# Side-chain swaps in a minibinder against a DinB-like protein

A surface made of strands and loops presents a binder with a mixture of nonpolar side chains, charges and exposed backbone. The chemical problem is to displace water from it without stranding polar groups. The target here was a DinB-like domain-containing protein from Comamonadaceae, possibly a single domain of it, and the binder was a helical chain of 66 residues. All structures and changes in binding described here were predicted, not measured.

Target sequence: MPDPQGGGGHHNARMTERATFGITALRYAGAHIVEAMMGLVDAAHARWDVLPAPTRVNEVVDHLVEGDTVITLFPDEDGGWAPGPEVKVDVLAEGVETLALAEESPGRRLHDLPRF

Starting binder: QAIRERLQSPAFQRRVQANRGDLQRAAEIFREAGSDEETLRALREEGGFSPETLASYERALRRRMQ

This is the structural model for those sequences.
Amino acid sequence: MPDPQGGGGHHNARMTERATFGITALRYAGAHIVEAMMGLVDAAHARWDVLPAPTRVNEVVDHLVEGDTVITLFPDEDGGWAPGPEVKVDVLAEGVETLALAEESPGRRLHDLPRF
Amino acid sequence: QAIRERLQSPAFQRRVQANRGDLQRAAEIFREAGSDEETLRALREEGGFSPETLASYERALRRRMQ
């Protein structure tokens, strides 16, 4: 069972739960994702702790590398949000880090999120 | 995971919907503005956001500029 390295103490003490972020939209430059509308979710209280706002892809990657959970949220017909697959880091052939989904299904792919 | 199930709950959906209008207006402003300057102007003038919500978006935009 892996132990966290002791070097993780550089940050302030975290809450007892892992942070969960939600992505509601993507911005592209050409074929590449460059930003996400990402907010901090308080799932225990069913609200946004931080409303979705433009976040650079490298910052999303940093959160994923640090062990935070990032999910997708797709708009539904009733004006709410449908939780989608979790986001993971993917590496392109050039070594560029980008976003991918842990699982994909029709209508629930990254490219199916709204653009901004 | 248990987080995914909580996010699908009817209670979560109802409460998140209270923010849906603000989120949609902000996303449209961020999509439509051609420059960061125009985005700031539109957030202030067209969004109808509370001061706290506006400050949150302005902070996010300024952070992006770095």
């Amino acid at each position: 069972m892996p132990d966290p390295q002791g070097g993780g103490g550089h940050h302030n003490a975290r809450m007892t739960e892992r942070a969960t972020f939600g992505i509601t939209a993507l911005r592209y430059a050409g074929a590449h994702i460059v930003e996400a509308m990402m907010g901090l979710v308080d799932a225990a209280h069913a609200r946004w702790d931080v409303l979705p706002a433009p976040t650079r892809v490298n910052e999303v990657v940093d959160h994923l590398v640090e062990g935070d959970t990032v999910i997708t949220l797709f708009p539904d017909e009733d004006g709410g949000w449908a939780p989608g697959p979790e986001v993971k880091v993917d590496v392109l052939a050039e070594g560029v880090e980008t976003l991918a989904l842990a699982e994909e299904s029709p209508g629930r792919r990254l490219h199916d999120l709204p653009r901004f | 995971q248990a987080i995914r199930e909580r996010l699908q709950s009817p209670a979560f959906q109802r409460r998140v919907q209270a923010n849906r209008g603000d989120l949609q207006r902000a996303a449209e402003i961020f999509r439509e503005a051609g420059s960061d300057e125009e985005t700031l102007r539109a957030l202030r003038e067209e969004g109808g956001f509370s001061p706290e919500t506006l400050a949150s978006y302005e902070r996010a935009l300024r952070r992006r500029m770095q």

Each mutant was made from, and compared with, the best design so far, called the working design. Swaps always refer to the binder.

## The terminal helices and helix 2

The starting design had no reliable placement on the target, so R64, in helix 5, had no assignable partner. Taken on its own, R64->E appeared to disfavor predicted binding. The mutant also lacked a dependable pose, so no contact explained the cost of reversing the charge. R64 was kept.

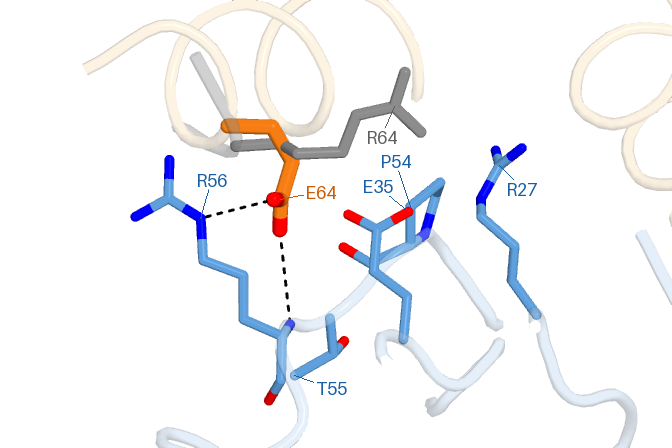
R64->E near target R27, E35 and P54, with the old side chain gray, the new one orange and target residues blue. Only one of the repeated predictions is pictured each time, with dashes for its possible hydrogen bonds; some don't hold up in repeat predictions, and the text doesn't count them.

Q8->R added a charge to helix 1, where the glutamine likewise had no known contacts. Its effect on predicted binding was about neutral. The placement remained uncertain, and the swap was not adopted.

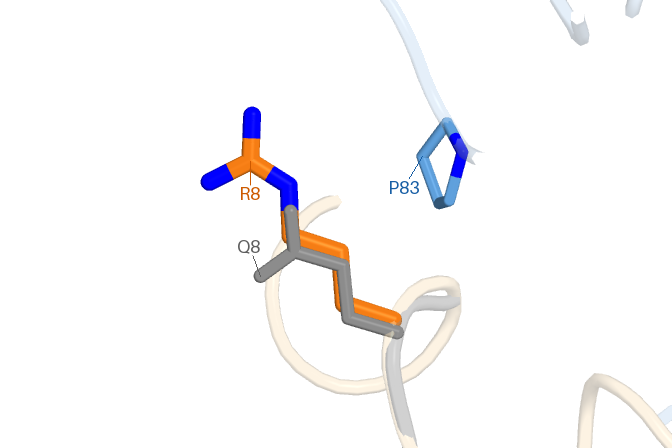
Q8->R beside target P83.

Q13->G removed a helix 2 side chain whose partners were also undefined. The bottom line was predicted binding essentially unaffected. Glycine only grazed target W81 and was not retained. The glutamine had probably contributed little.

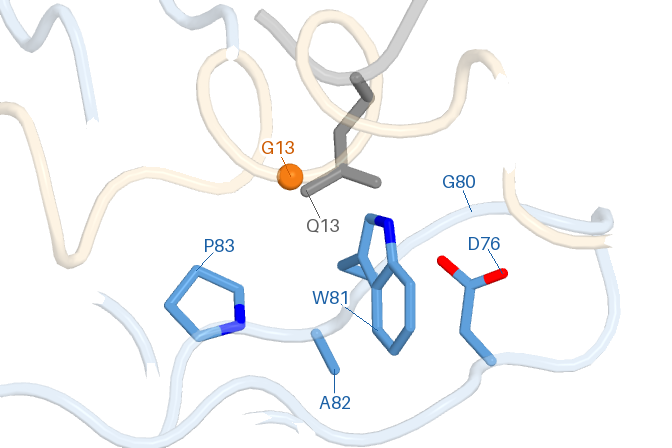
Q13->G near target W81, A82 and P83.

A60->F enlarged another residue without an established contact, in helix 5. By itself, it appeared to favor binding in the model. F60 packed against target A53 and P54, whose nonpolar surfaces a ring could plausibly cover better than a methyl group. This mutant became the working design.

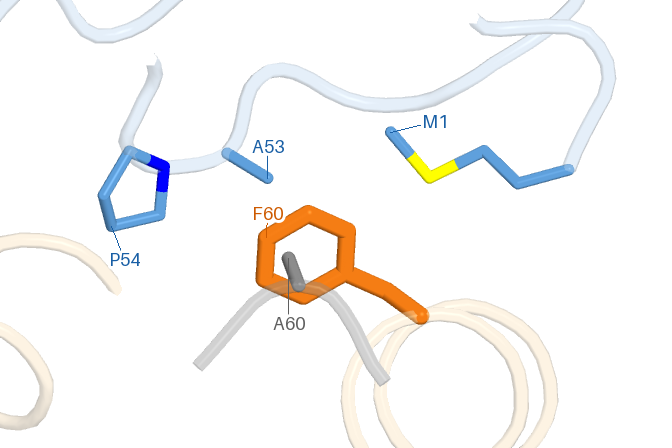
A60->F beside target A53 and P54.

## Helices 2 and 3 and their connecting loop

L23->M replaced a helix 3 leucine that lay against target W48, L51, P52 and W81. The effect on predicted binding was detrimental. Methionine kept these partners except L51. Binder F12 gained packing on target R47, and binder R4 and Q13 gained hydrogen bonds to the backbone of target G84 and W81, respectively. Even so, branched leucine seemed to fit this patch better than flexible methionine, and it stayed.

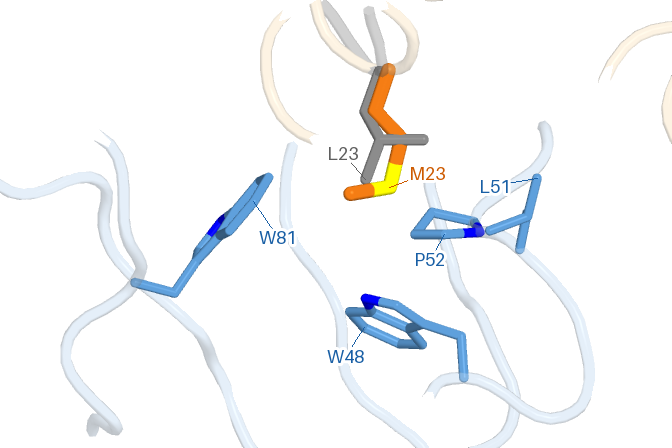
L23->M among target W48, L51, P52 and W81.

The next mutant was V16->Y + R20->A + F30->Y. V16 had packed against target A46, R47, W48, L73 and W81, with a backbone-to-backbone hydrogen bond to W81. R20 had rested on target P75, G79 and W81 and bonded to the backbone of D76 and G80, while F30 had covered target P54. The net result was much poorer predicted binding. No reliable pose remained, and the set was rejected. Tyrosine may have crowded the valine's enclosed site, but the swaps could not be separated.

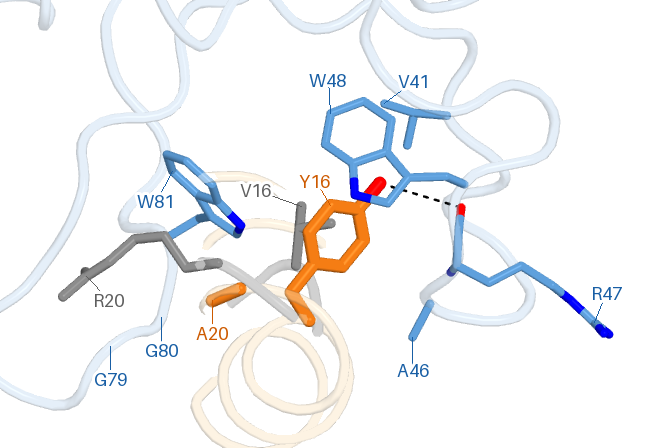
V16->Y and R20->A near target A46, W48, G79 and W81.

R15->Y + V16->E + R31->N altered that same valine along with arginines that had touched target D76 (R15) and F116 (R31). Taken together, they appeared to disfavor predicted binding strongly. The mutant had no dependable placement and was dropped. Burying a carboxylate in largely nonpolar surroundings was one possible cost.

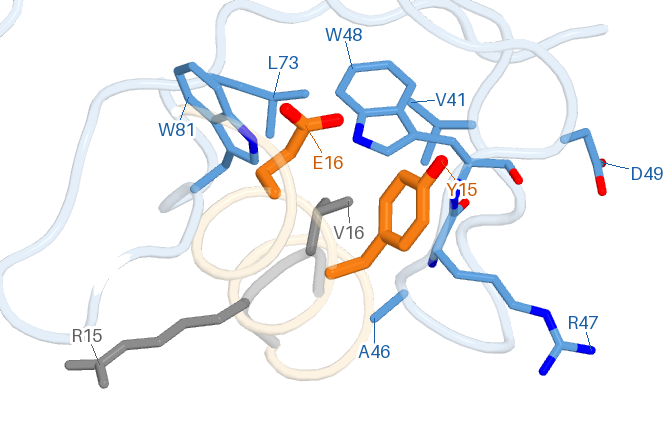
V16->E and R15->Y, laid onto the earlier design's pose, near target A46, R47, W48 and W81.

In Q17->N + R20->A + F30->Q, the original Q17 had shared a backbone hydrogen bond with target A46, while R20 and F30 had the contacts described above. The effect on predicted binding was severely detrimental. The pose became uncertain, and the set was discarded. Losing the ring over target P54 may have mattered, although no swap was isolated.

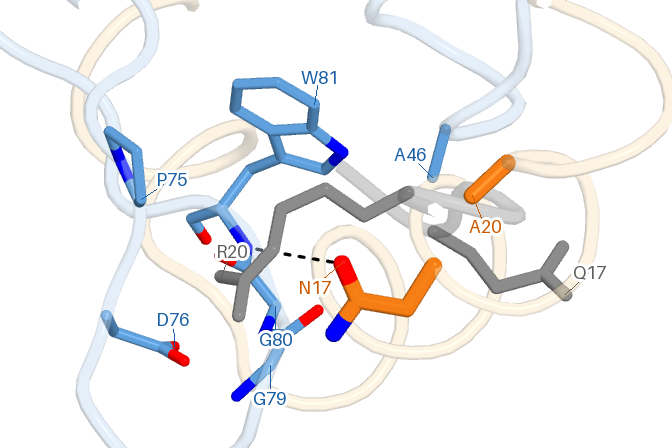
R20->A and Q17->N near target A46, D76, G79 and W81.

R31->N was then tested alone, shortening the helix 3 side chain that had lain on target F116. It came down to poorer predicted binding. No trustworthy pose emerged, and R31 stayed. Arginine's long chain and flat, charged tip suit an aromatic neighbor, which asparagine may have been too short to reach.

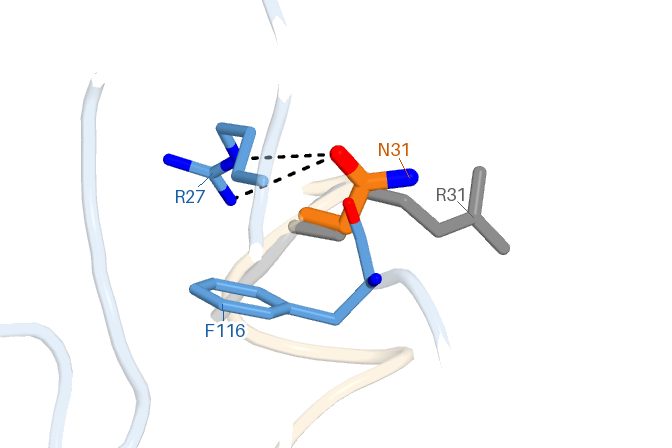
R31->N near target R27 and F116.

L7->G + R15->Q + F30->L changed a leucine that had brushed target G84 and the residues packed on target D76 and P54. As a group, the swaps appeared to disfavor predicted binding sharply. The rejected mutant could not be placed reliably. Glycine could have loosened helix 1 and leucine could have covered P54 less well, but neither explanation was tested separately.

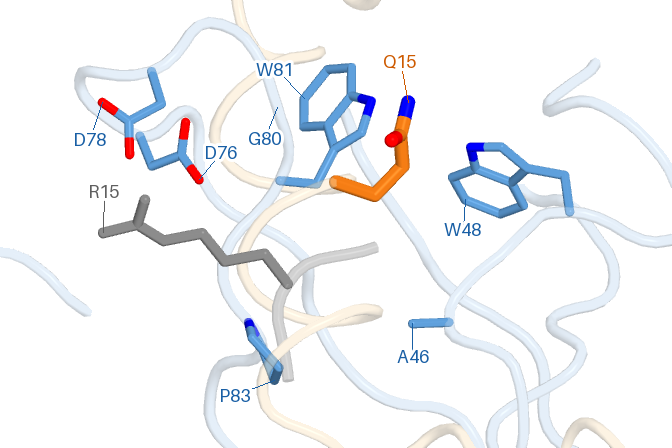
R15->Q, laid onto the earlier design's pose, near target A46, D76 and W81.

## The margins of helices 2 and 5

R14->Y replaced an arginine that only skimmed target H45 and A46. The effect on predicted binding was roughly neutral. Tyrosine found no lasting partner, suggesting a peripheral position, and was not kept.

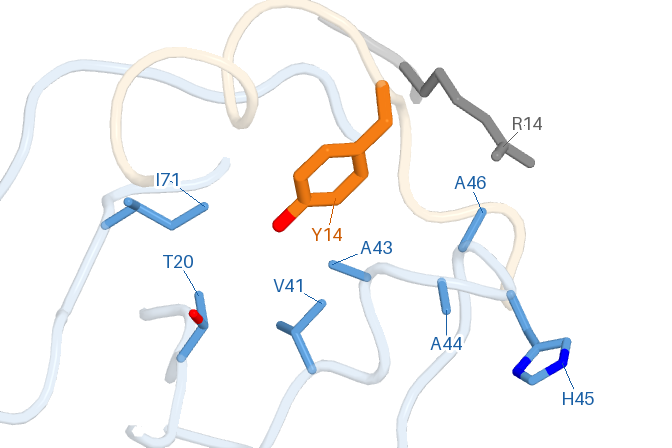
R14->Y near target A44, H45 and A46.

R64->V revisited a residue that now lightly touched target P54. The upshot was far poorer predicted binding. The pose was no longer dependable, and arginine was retained. So slight a contact did not explain the loss, although both replacements at this position had removed a positive charge.

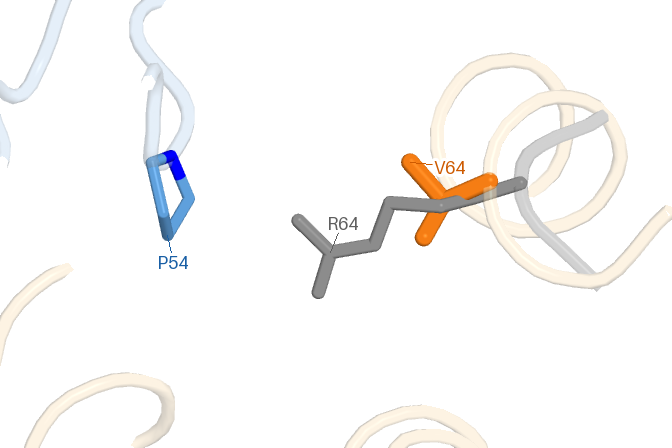
R64->V beside target P54.

Neighboring R63 had no persistent contact with the target. Taken alone, R63->Y appeared to disfavor binding in the prediction. Tyrosine made no stable contact either, leaving the result unexplained, and the working design was unchanged.

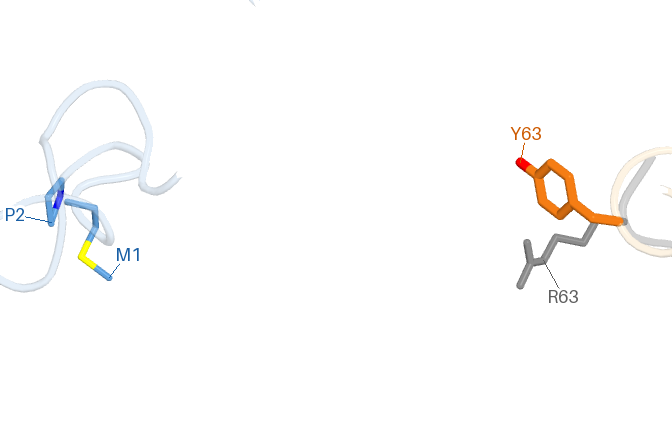
R63->Y near target M1 and P2.

## The target surface around V41, W48 and P83

Q13->W put a large ring where glutamine had only grazed target P83. The effect on predicted binding was strongly favorable. W13 packed against target V41, W48, I71, L73 and P83, apparently filling a hydrophobic hollow that neither glutamine nor glycine could occupy. Binder R6 gained a hydrogen bond to the backbone of target A43, and binder L7 settled on target T20. Binder R20 exchanged its bond to the backbone of target D76 for one to G79. The mutant became the working design.

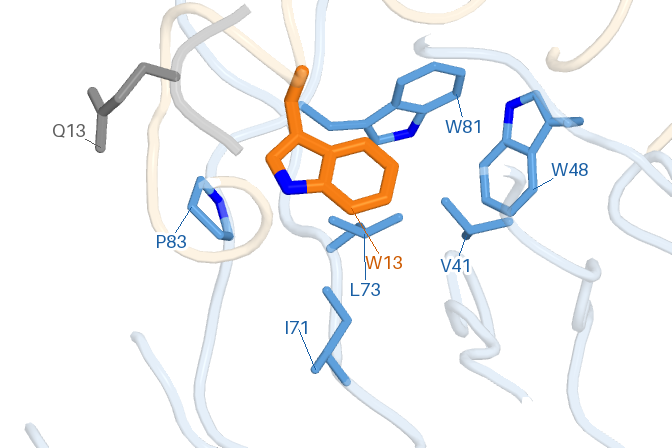
Q13->W, with the old binder laid onto the new pose, among target V41, W48, I71, L73 and P83.

F12->S removed the adjacent ring, which had covered target V41, A43 and A46. The bottom line was poorer predicted binding. Serine barely reached A46, and the binder shifted, losing its R6, L7 and R15 contacts with target A43, T20 and A46, respectively. Binder R14 met target D78, and binder R20 gained a salt bridge and a hydrogen bond with target D76, but these did not compensate. F12 probably helped seat the first two helices, and it was kept.

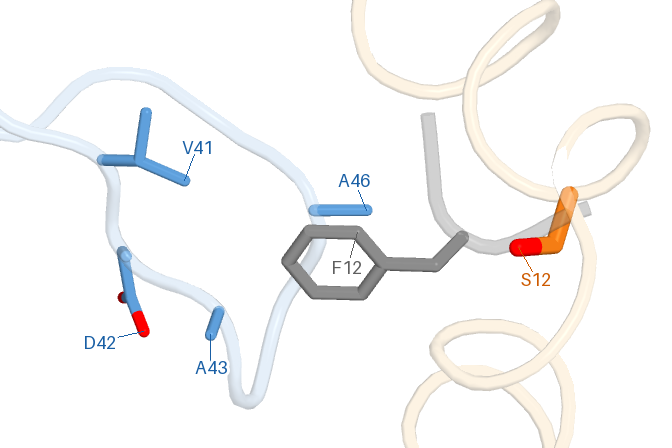
F12->S near target V41, A43 and A46.

L7->I + R15->W + L23->Y changed residues that had packed on target T20 (L7), on A46 (R15), and on W48, L51, P52 and W81 (L23). Together they appeared to disfavor predicted binding heavily. No reliable placement survived, and the set was dropped. A poor fit of tyrosine at position 23 would agree with the methionine result, but the other swaps could also have been responsible.

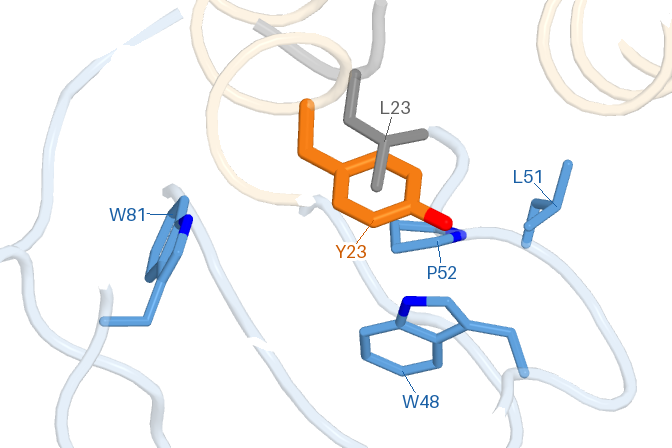
L23->Y among target W48, L51, P52 and W81.

## The binder loops and the target surface around L51 and M37

S9->D + R20->A + G21->P altered two loops. S9 had brushed target P83, and G21 had no regular partner. R20 had packed on target G79, G80 and W81 and bonded to the G79 backbone. The combined effect on predicted binding was favorable. D9 made no lasting contact, A20 lightly touched target W48 and W81, and P21 packed on target L51, which binder L23 released. Binder Q17 took over the bond to the G79 backbone.

Proline may have stiffened the loop while adding nonpolar contact, but no single swap could be credited. All three entered the working design. R20->A had also appeared in two much poorer mutants, a reminder that a combination says little about each member.

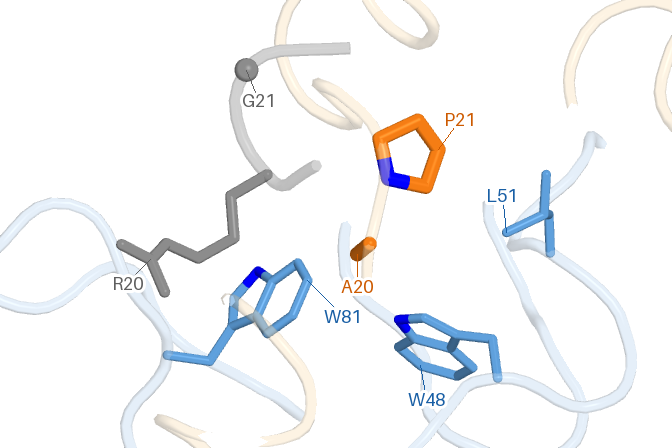
R20->A and G21->P, with the old binder laid onto the new pose, near target W48, L51 and W81.

A27->L enlarged a helix 3 residue that sat on target M37. On balance, predicted binding was about unchanged. Leucine additionally reached target A25 and F116. Binder W13 and L23 regained target W48 and L51, respectively, and binder R31 bonded to the backbone of target R115. However, the binder lost its R4 salt bridge to target E86, its Q17 bond to G79 and its P21 packing on L51. Gains and losses seemed to cancel, and alanine stayed.

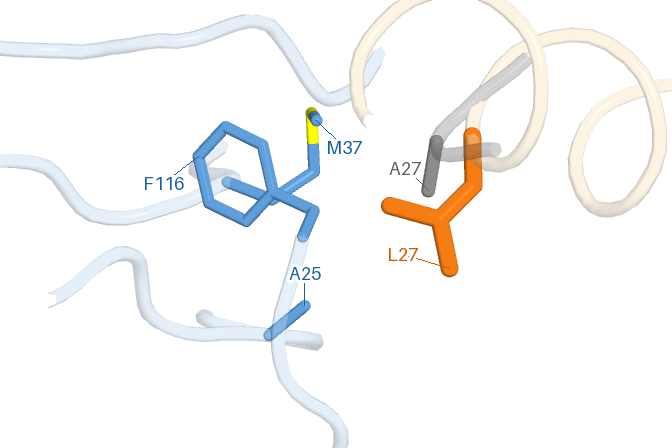
A27->L near target A25, M37 and F116.

In R6->F + A20->P + Y57->T, the original R6 had packed on target A43 and bonded to its backbone, and A20 had grazed target W48 and W81. Y57 had packed on target L51 and bonded to the P52 backbone. Taken together, the swaps appeared to disfavor predicted binding greatly. F6 kept the packing without the bond, P20 met target L51, and T57 touched target V50 and bonded to the L51 backbone. The pose shifted, moving binder F60 from target A53 to V50 and costing binder P21 its L51 contact and binder F30 its bond to target R27. The new contacts apparently did not replace the old, and the set was rejected.

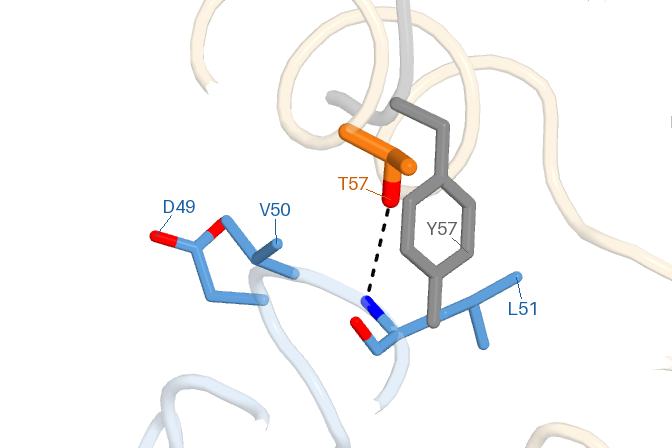
Y57->T, with the old binder laid onto the new pose, near target D49, V50 and L51.

## The assembled interface

The best design overall carried S9->D + Q13->W + R20->A + G21->P + A60->F. It was predicted to bind far better than the start, with a confidently modelled interface.

Final binder: QAIRERLQDPAFWRRVQANAPDLQRAAEIFREAGSDEETLRALREEGGFSPETLASYERFLRRRMQ

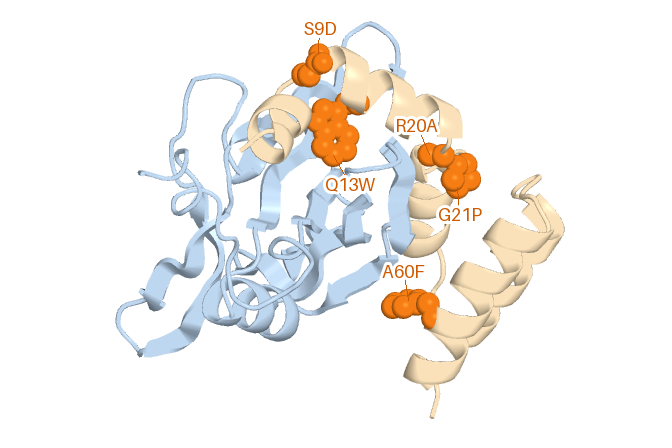
The final complex, with the target pale blue, the binder pale orange and side chains that differ from the start as orange spheres.

The predictions favored aromatic side chains over two nonpolar regions. At one, binder W13 covered target V41, I71, L73 and P83, beside binder F12 on target V41, A43 and A46. At the other, binder F60 covered target A53 and P54, with binder F30 also on P54. Between them, binder V16 and L23 provided compact, branched packing around target W48, and binder P21 and Y57 lay on target L51. Single swaps supported positions 12, 13, 23 and 60, whereas the evidence for 16, 21, 30 and 57 came from combinations.

At the edges, the predictions favored keeping long, positive side chains: binder R31 against target F116, and binder R64, which in the final model formed a salt bridge with target E35. Binder R4 paired with target E86, and binder R6, Q17, N19 and Y57 bonded to exposed target backbone. The changes to avoid were serine at 12, methionine at 23, replacement of R31, R63 or R64 and, less certainly, bulk or charge at 16. Added bulk paid off in the predictions where it covered open nonpolar surface, but not where it found no partner or came at the expense of other contacts.